Nanobody variants against a Bradyrhizobium DUF6894 protein

The nanobody covered one side of a helix on its target, a DUF6894 domain-containing protein from Bradyrhizobium, along with nearby strands, loops and a short second helical segment. All structures and binding effects here were computed rather than measured, and may be mistaken.

Target sequence: MPIFYFDLRDGDAISVDEVGMRLPGLAPARDLAMQVLNSFATQAEGNPQKSYLCEMIIEVRDEKGNVSEVTRRRPTRH

Starting nanobody sequence: EVQLVESGGGLVQPGGSLRLSCAASGFTFGSNDFIHWVRRAPGKGEELVARINLDAGSTYYADSVKGRFTISADISKNTAYLQMNSLRVEDTAVYYCARVRFELSGRTLKFLPLHWGQGTLVTVSS

The predicted pose of the binder on its target:
Amino acid sequence: MPIFYFDLRDGDAISVDEVGMRLPGLAPARDLAMQVLNSFATQAEGNPQKSYLCEMIIEVRDEKGNVSEVTRRRPTRH
Amino acid sequence: EVQLVESGGGLVQPGGSLRLSCAASGFTFGSNDFIHWVRRAPGKGEELVARINLDAGSTYYADSVKGRFTISADISKNTAYLQMNSLRVEDTAVYYCARVRFELSGRTLKFLPLHWGQGTLVTVSS
């Protein structure tokens, strides 16, 4: 199984995943990243100090260095 | 010790149904856990079939199984399920259950080691 890396981006800051995870392909990796972002949104609910979790982006990186950006959704417009 | 045990596979005719089970031991399903069903057909690579987020209850299905397969979990029994209806010959594969858990420490995302079951064989044939 190929290895995918899940880098966490918060604005200009990035936390690089140096360990990675073996997954069957990019589609499963992107879906896992989306579900992590959904869990961040749940953790932020009712906790203003965790609201920054809703703005995070996960970059799914394969062994060749290709990056696939995953974001939960656009910020809500007024 | 963490273990996942798949069961419920077997031989079934096209159009038939099966329900797969994934029983966990050594840990309790909880928030931040995702349960995956992955399949490997003879001579083919792995395909993610379905995923459930145990915290939110949200689900994912591969296009090849949408409308036919349903993933679910019974937390009180520490067991996840894959209901497979309207089975086709192309669904023949070994089906694996996998658990993925993540942790967020400050701003660092970390995944715990992926755990796989042994797999259960599903054969769809006339």

Numbering is sequential along each chain and follows no antibody scheme. Every change was made in the binder, and each step was built on and compared with the parent sequence, meaning the best design up to that point.

The first step was F102V/R107G in CDR3. F102 had rested against target V36, S39 and F40, while R107 had formed a salt bridge with target D10. Predicted binding was reduced. The variant could not be placed reliably on the target, and the loss of the ring, the charge or both may have been responsible.

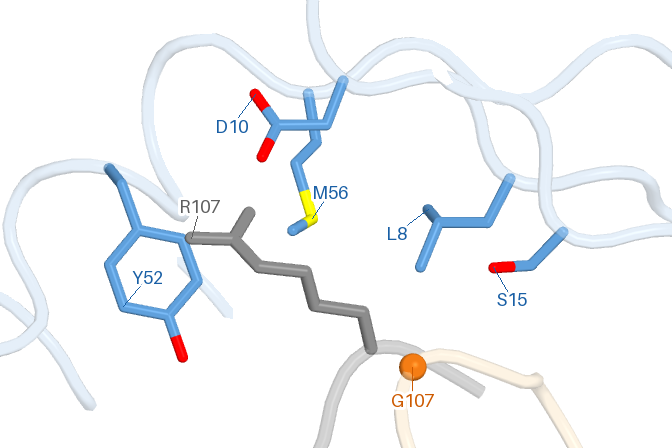
R107G near target L8, D10, S15, Y52 and M56, with the old side chain in gray, the new residue in orange and target residues in blue. Only one of the repeated predictions is pictured each time, with dashes for its possible hydrogen bonds; the text counts only contacts that most of the models share.

Step 2, A56L, enlarged a CDR2 alanine that had no consistent contact with the target. The modelled interface improved, and the change was kept. Leucine reached target N38, and binder R107 gained contact with target M56. The longer side chain probably covered helix surface that a methyl group could not reach.

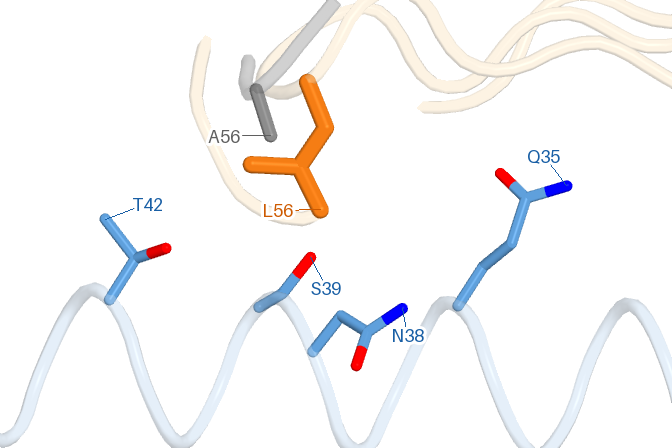
A56L beside target Q35, N38, S39 and T42.

R51H came next. This CDR2 arginine had hydrogen-bonded to the backbone of target P28, paired with the charge of target D31 and lain against target L32. The variant was a poorer predicted binder. Histidine made a hydrogen bond to target Q35 instead; being shorter and mostly uncharged, it apparently could not replace the arginine's interactions.

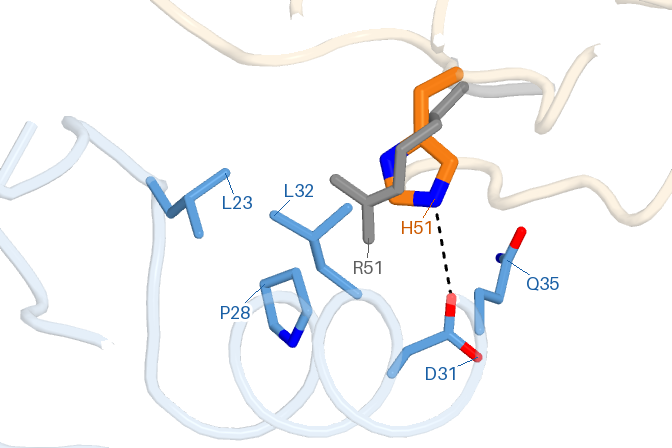
R51H with target L23, P28, D31, L32 and Q35.

In step 4, L109S replaced a CDR3 leucine that had touched both L8 on a target strand and V36 on the target helix. The change was expected to reduce affinity greatly, and no dependable binding arrangement emerged. A small polar serine would plausibly leave this hydrophobic patch unfilled.

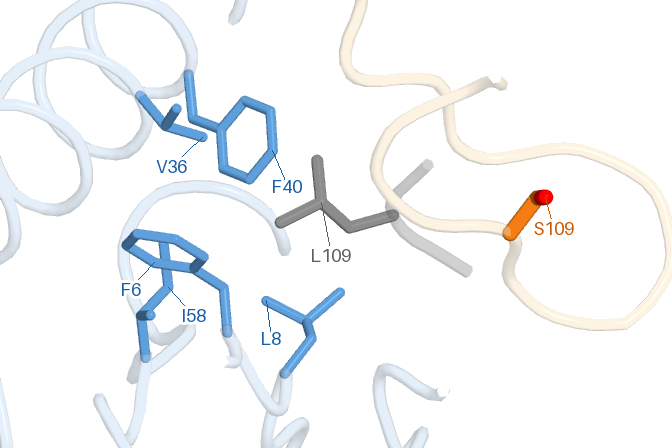
L109S among target F6, L8, V36, F40 and I58.

Step 5 tested V100S, at a CDR3 valine lying against target M21. Predicted binding was essentially unchanged, and the parent sequence stayed as it was. Serine only grazed the methionine, which suggested that the valine's contact had contributed little.

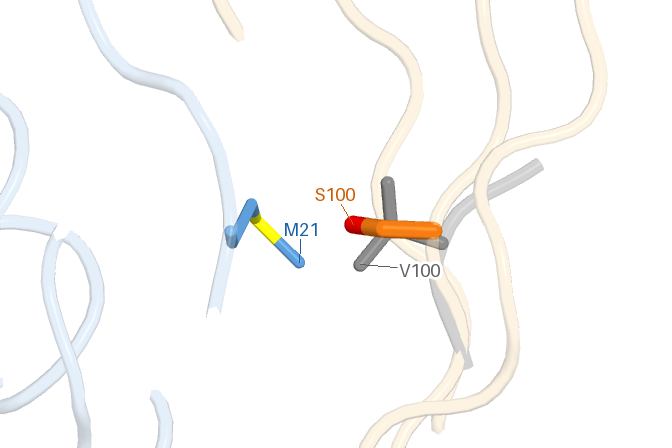
V100S next to target M21.

Step 6 returned to the leucine over target L8 and V36 with L109N. The result was inferior by the score. Asparagine still touched target L8 and made backbone and side-chain hydrogen bonds to target S15, but binder F102 lost target S39, and binder R107 lost its packing against target D10 and M56. The new polar bonds apparently did not make up for poorer packing along the loop.

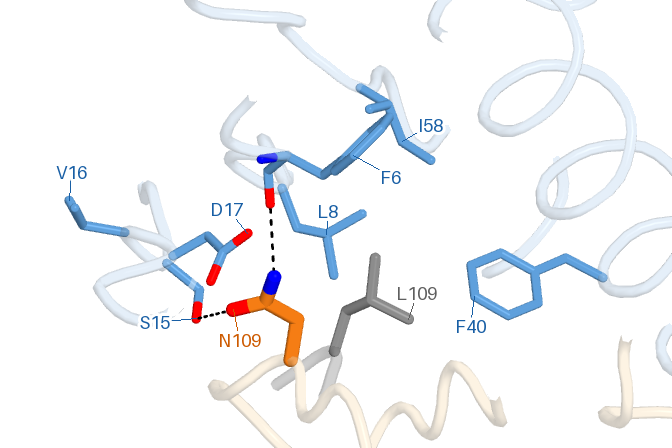
L109N with target F6, L8, S15, V16, D17, F40 and I58.

L109H/F111V then altered the same leucine together with F111, whose ring had sat among target F6, M21, L32 and V36. The modelled interface deteriorated sharply, leaving the nanobody's position uncertain. Loss of hydrophobic packing between the target's strands and helix was a likely cause, though the two changes could not be judged separately.

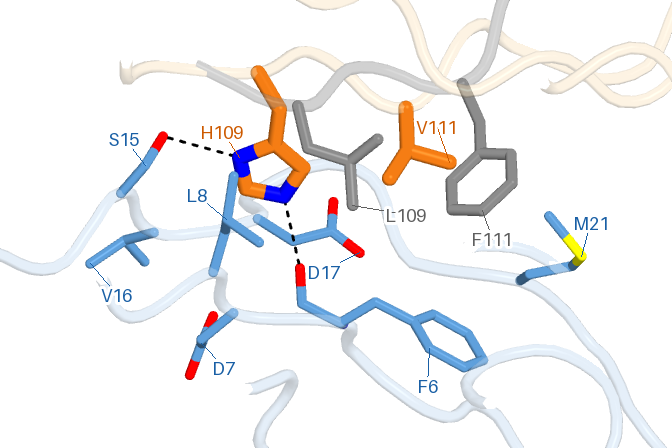
L109H/F111V near target F6, D7, L8, S15, V16, D17 and M21.

Step 8 was F34W/R51K. F34 in CDR1 had covered target L32, Q35 and V36, and R51 had engaged target P28, D31 and L32. This variant was a much poorer predicted binder, with no trustworthy model of the complex. Tryptophan may have crowded the helix, or lysine may have lacked arginine's hydrogen-bonding geometry despite keeping its charge.

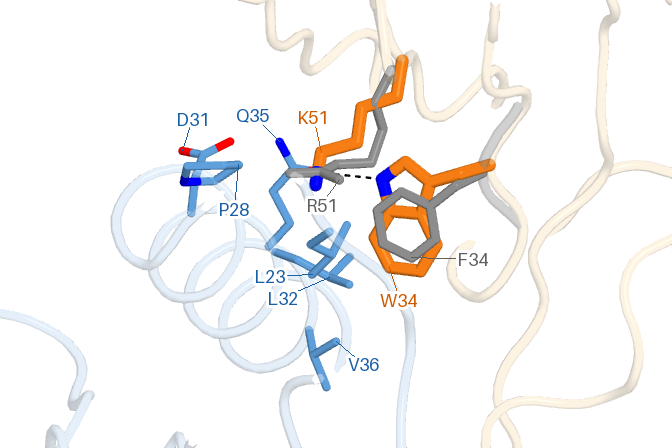
F34W/R51K with target L23, P28, D31, L32, Q35 and V36.

Step 9 combined N53F/V100S. N53 in CDR2 had hydrogen-bonded to target Q35 and S39, and V100 had touched target M21. Predicted binding was improved, and both changes entered the parent sequence. The new ring lay across target Q35 and S39, while serine stayed against the methionine. Binder D55 gained a hydrogen bond to target S39, and binder P113 and L114 met target V19 and M21, respectively. In exchange, binder N32 lost its bond to target Q43, and binder F102 left target S39 and F40. Since V100S alone had been neutral, the gain probably came from phenylalanine, whose flat face can cover even polar side chains.

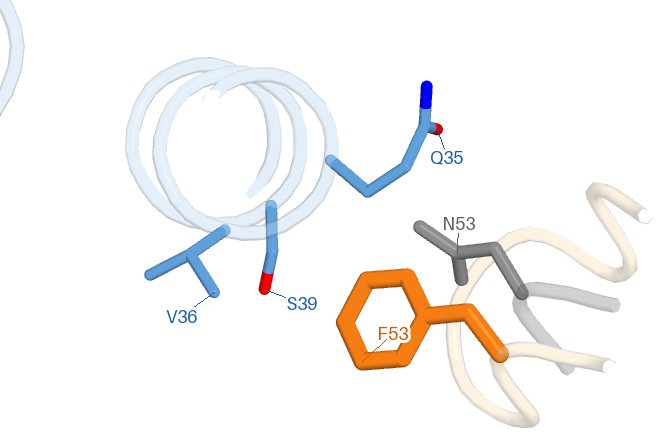
N53F beside target Q35, V36 and S39.

In step 10, F53N/L104R removed that ring from target Q35 and S39 and replaced a CDR3 leucine that had contacted target F40 and L53. The pair was expected to reduce affinity. Asparagine bonded to target S39. Arginine kept the leucine's partners and bonded to target Q43, but came close to the positive charge of target K50. Either repulsion or the missing ring could explain the decline.

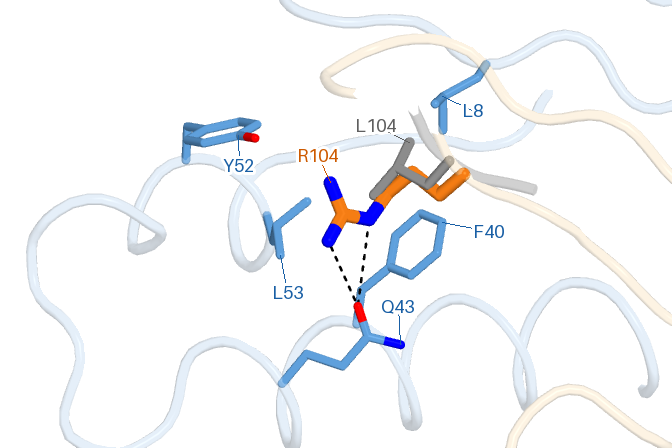
L104R with target L8, F40, Q43, Y52 and L53.

F53Q/P113L followed, changing the same phenylalanine and a CDR3 proline that had rested on target V19. Predicted binding was strongly reduced. Glutamine hardly reached target Q35 and S39, and leucine found no lasting partner. Neighbouring contacts also shifted, with binder R51 replacing binder S58 in bonding to target Q35. Besides the lost packing, removing proline may have loosened the loop.

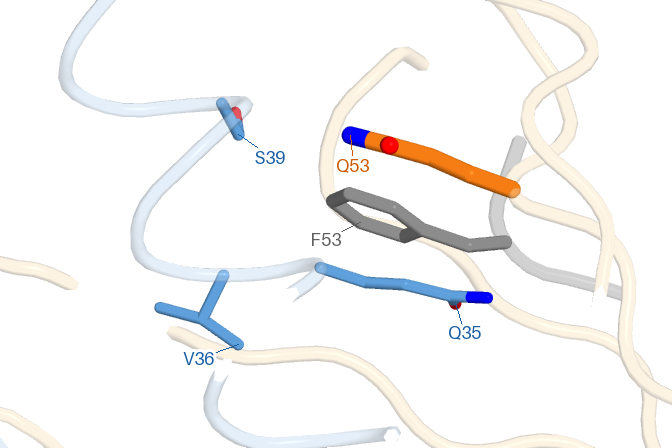
F53Q near target Q35, V36 and S39.

Step 12, F53S, changed only the ring over target Q35 and S39. The modelled interface deteriorated. Serine made no stable contact, and binder P113 parted from target V19. This single change supported the inference that position 53 benefited from a broad packing surface.

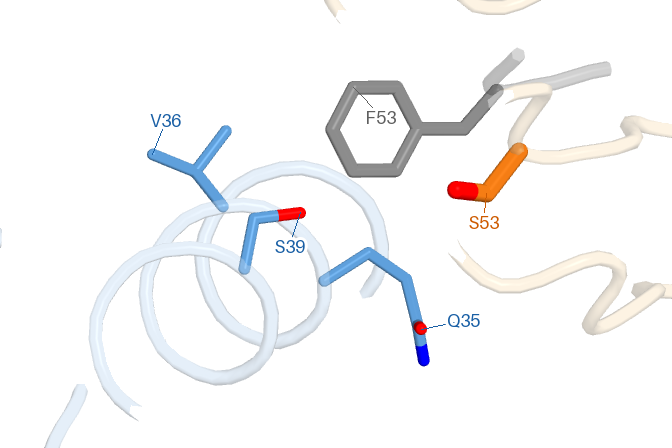
F53S near target Q35, V36 and S39.

Step 13 made S100E/G106Y in CDR3, where serine had contacted target M21 and glycine had just brushed target Y52. The variant was inferior by the score. Glutamate remained against the methionine, and tyrosine gained packing and a backbone hydrogen bond with target Y52, but binder P113 and L114 lost target V19 and M21. A charge beside methionine, or the loss of glycine's flexibility, may have outweighed the added contacts.

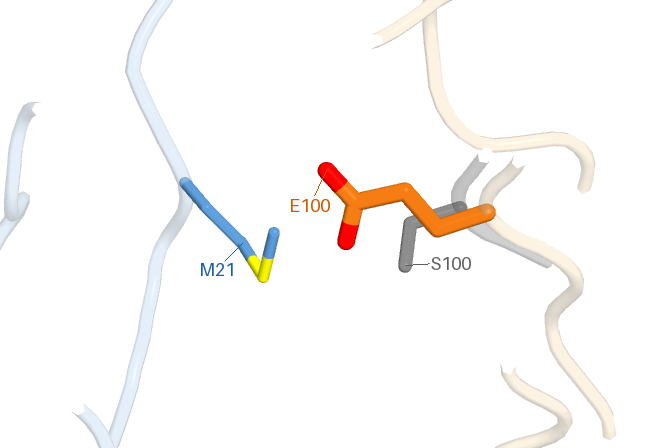
S100E next to target M21.

F102Y/L109W was step 14. In this parent sequence, F102 touched target V36, and L109 touched target L8 and I58. Predicted binding stayed about level, and neither change was kept. Tyrosine contacted target V36 and F40. Tryptophan spread over target F6, L8, V36, F40 and I58 and bonded to the backbone of that F6. Elsewhere, binder E46 gained a salt bridge with target R22, while binder L114 left target M21. The patch seemed to accept a larger hydrophobic residue, although the extra contacts brought no net benefit in this pairing.

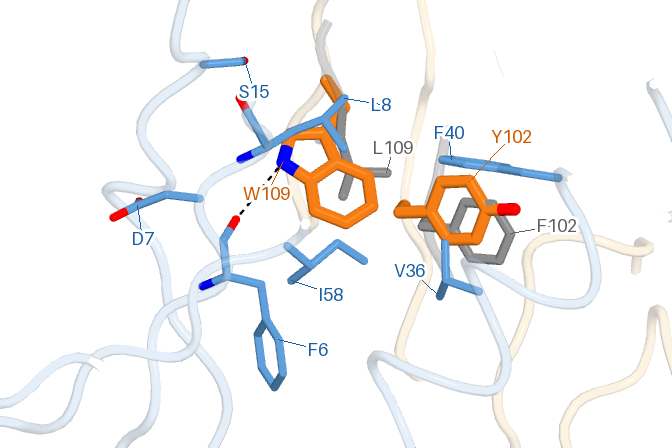
F102Y/L109W among target F6, D7, L8, S15, V36, F40 and I58.

Step 15, S100T, added a methyl group to the serine beside target M21. This gave a better predicted binder, which became the parent sequence. Threonine kept the same partner, while binder P113 lost target V19. A closer fit was possible, but the contacts did not explain the gain, and similarly shaped valine had been no better than serine.

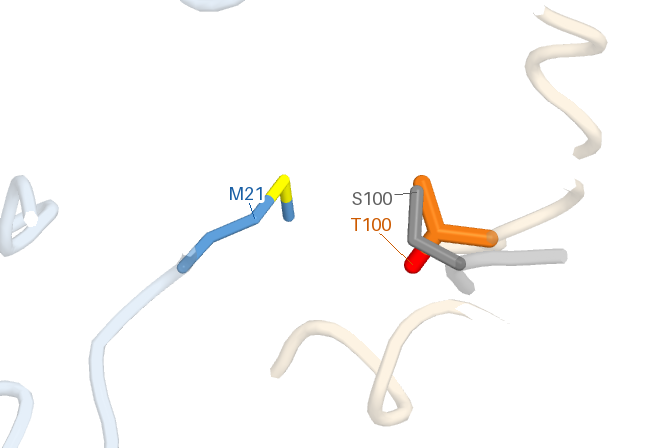
S100T next to target M21.

Step 16 was E103D/L114Q in CDR3. E103 had no regular partner on the target, and L114 had leaned on target M21. The pair was expected to enhance affinity and was retained. Glutamine kept the methionine contact, extended to target R22 and hydrogen-bonded to its backbone, while aspartate still had no regular partner. Binder L56 and L104 gained target S39 and L53, respectively, as binder L109 and F111 lost target I58 and V36. The new hydrogen bond was a plausible reason, but neither change was tested alone.

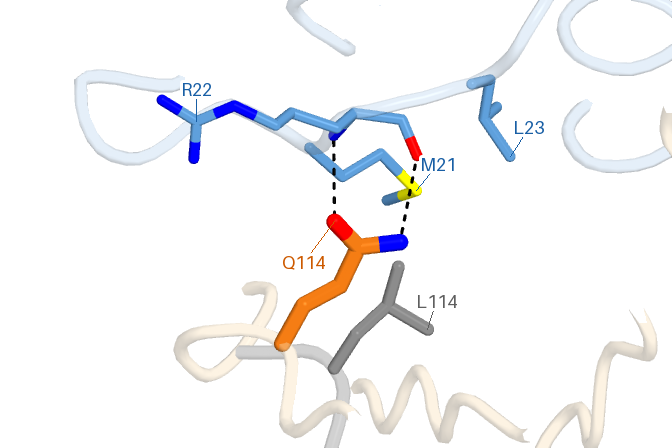
L114Q with target M21, R22 and L23.

That variant was the best overall and a far better predicted binder than the start, from which it differed by N53F/A56L/V100T/E103D/L114Q. Its interface was modelled with confidence.

Final nanobody sequence: EVQLVESGGGLVQPGGSLRLSCAASGFTFGSNDFIHWVRRAPGKGEELVARIFLDLGSTYYADSVKGRFTISADISKNTAYLQMNSLRVEDTAVYYCARTRFDLSGRTLKFLPQHWGQGTLVTVSS

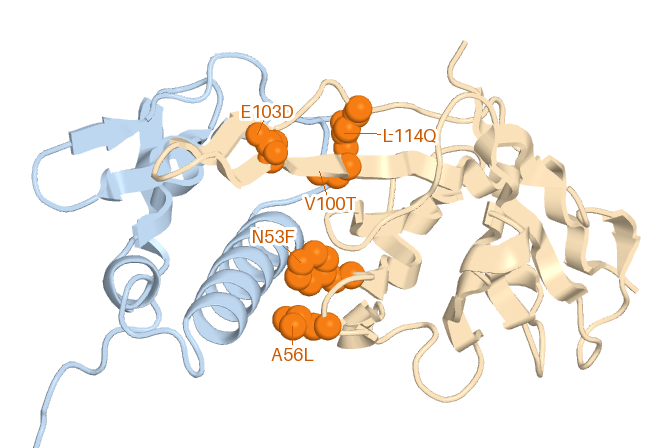
The whole final complex, with the target in pale blue, the binder in pale orange and side chains that differ from the start as orange spheres.

Overall, the predictions favored hydrophobic CDR3 residues over the target's nonpolar surface: binder L109 on target L8 and V36, and binder F111 on target F6, M21 and L32, supported by binder F102 and L104. Along the target helix, they favored a binder with arginine at 51 for target D31 and the P28 backbone, phenylalanine at 53 over target Q35 and S39, and leucine at 56 reaching target N38, with binder F34 retained alongside. Around target M21 and R22, the preferred binder had a small uncharged threonine at 100 and a hydrogen-bonding glutamine at 114, the latter tested only together with aspartate at 103.

The predictions argued against polar replacements at binder positions 53 and 109, and against histidine at 51. With less certainty, because the changes came in pairs, they also disfavored shrinking binder F102 or F111, removing binder R107 or P113, placing a charge at 100 or 104, and making F34W/R51K. Extra hydrogen bonds were generally a poor predicted trade when they cost existing packing.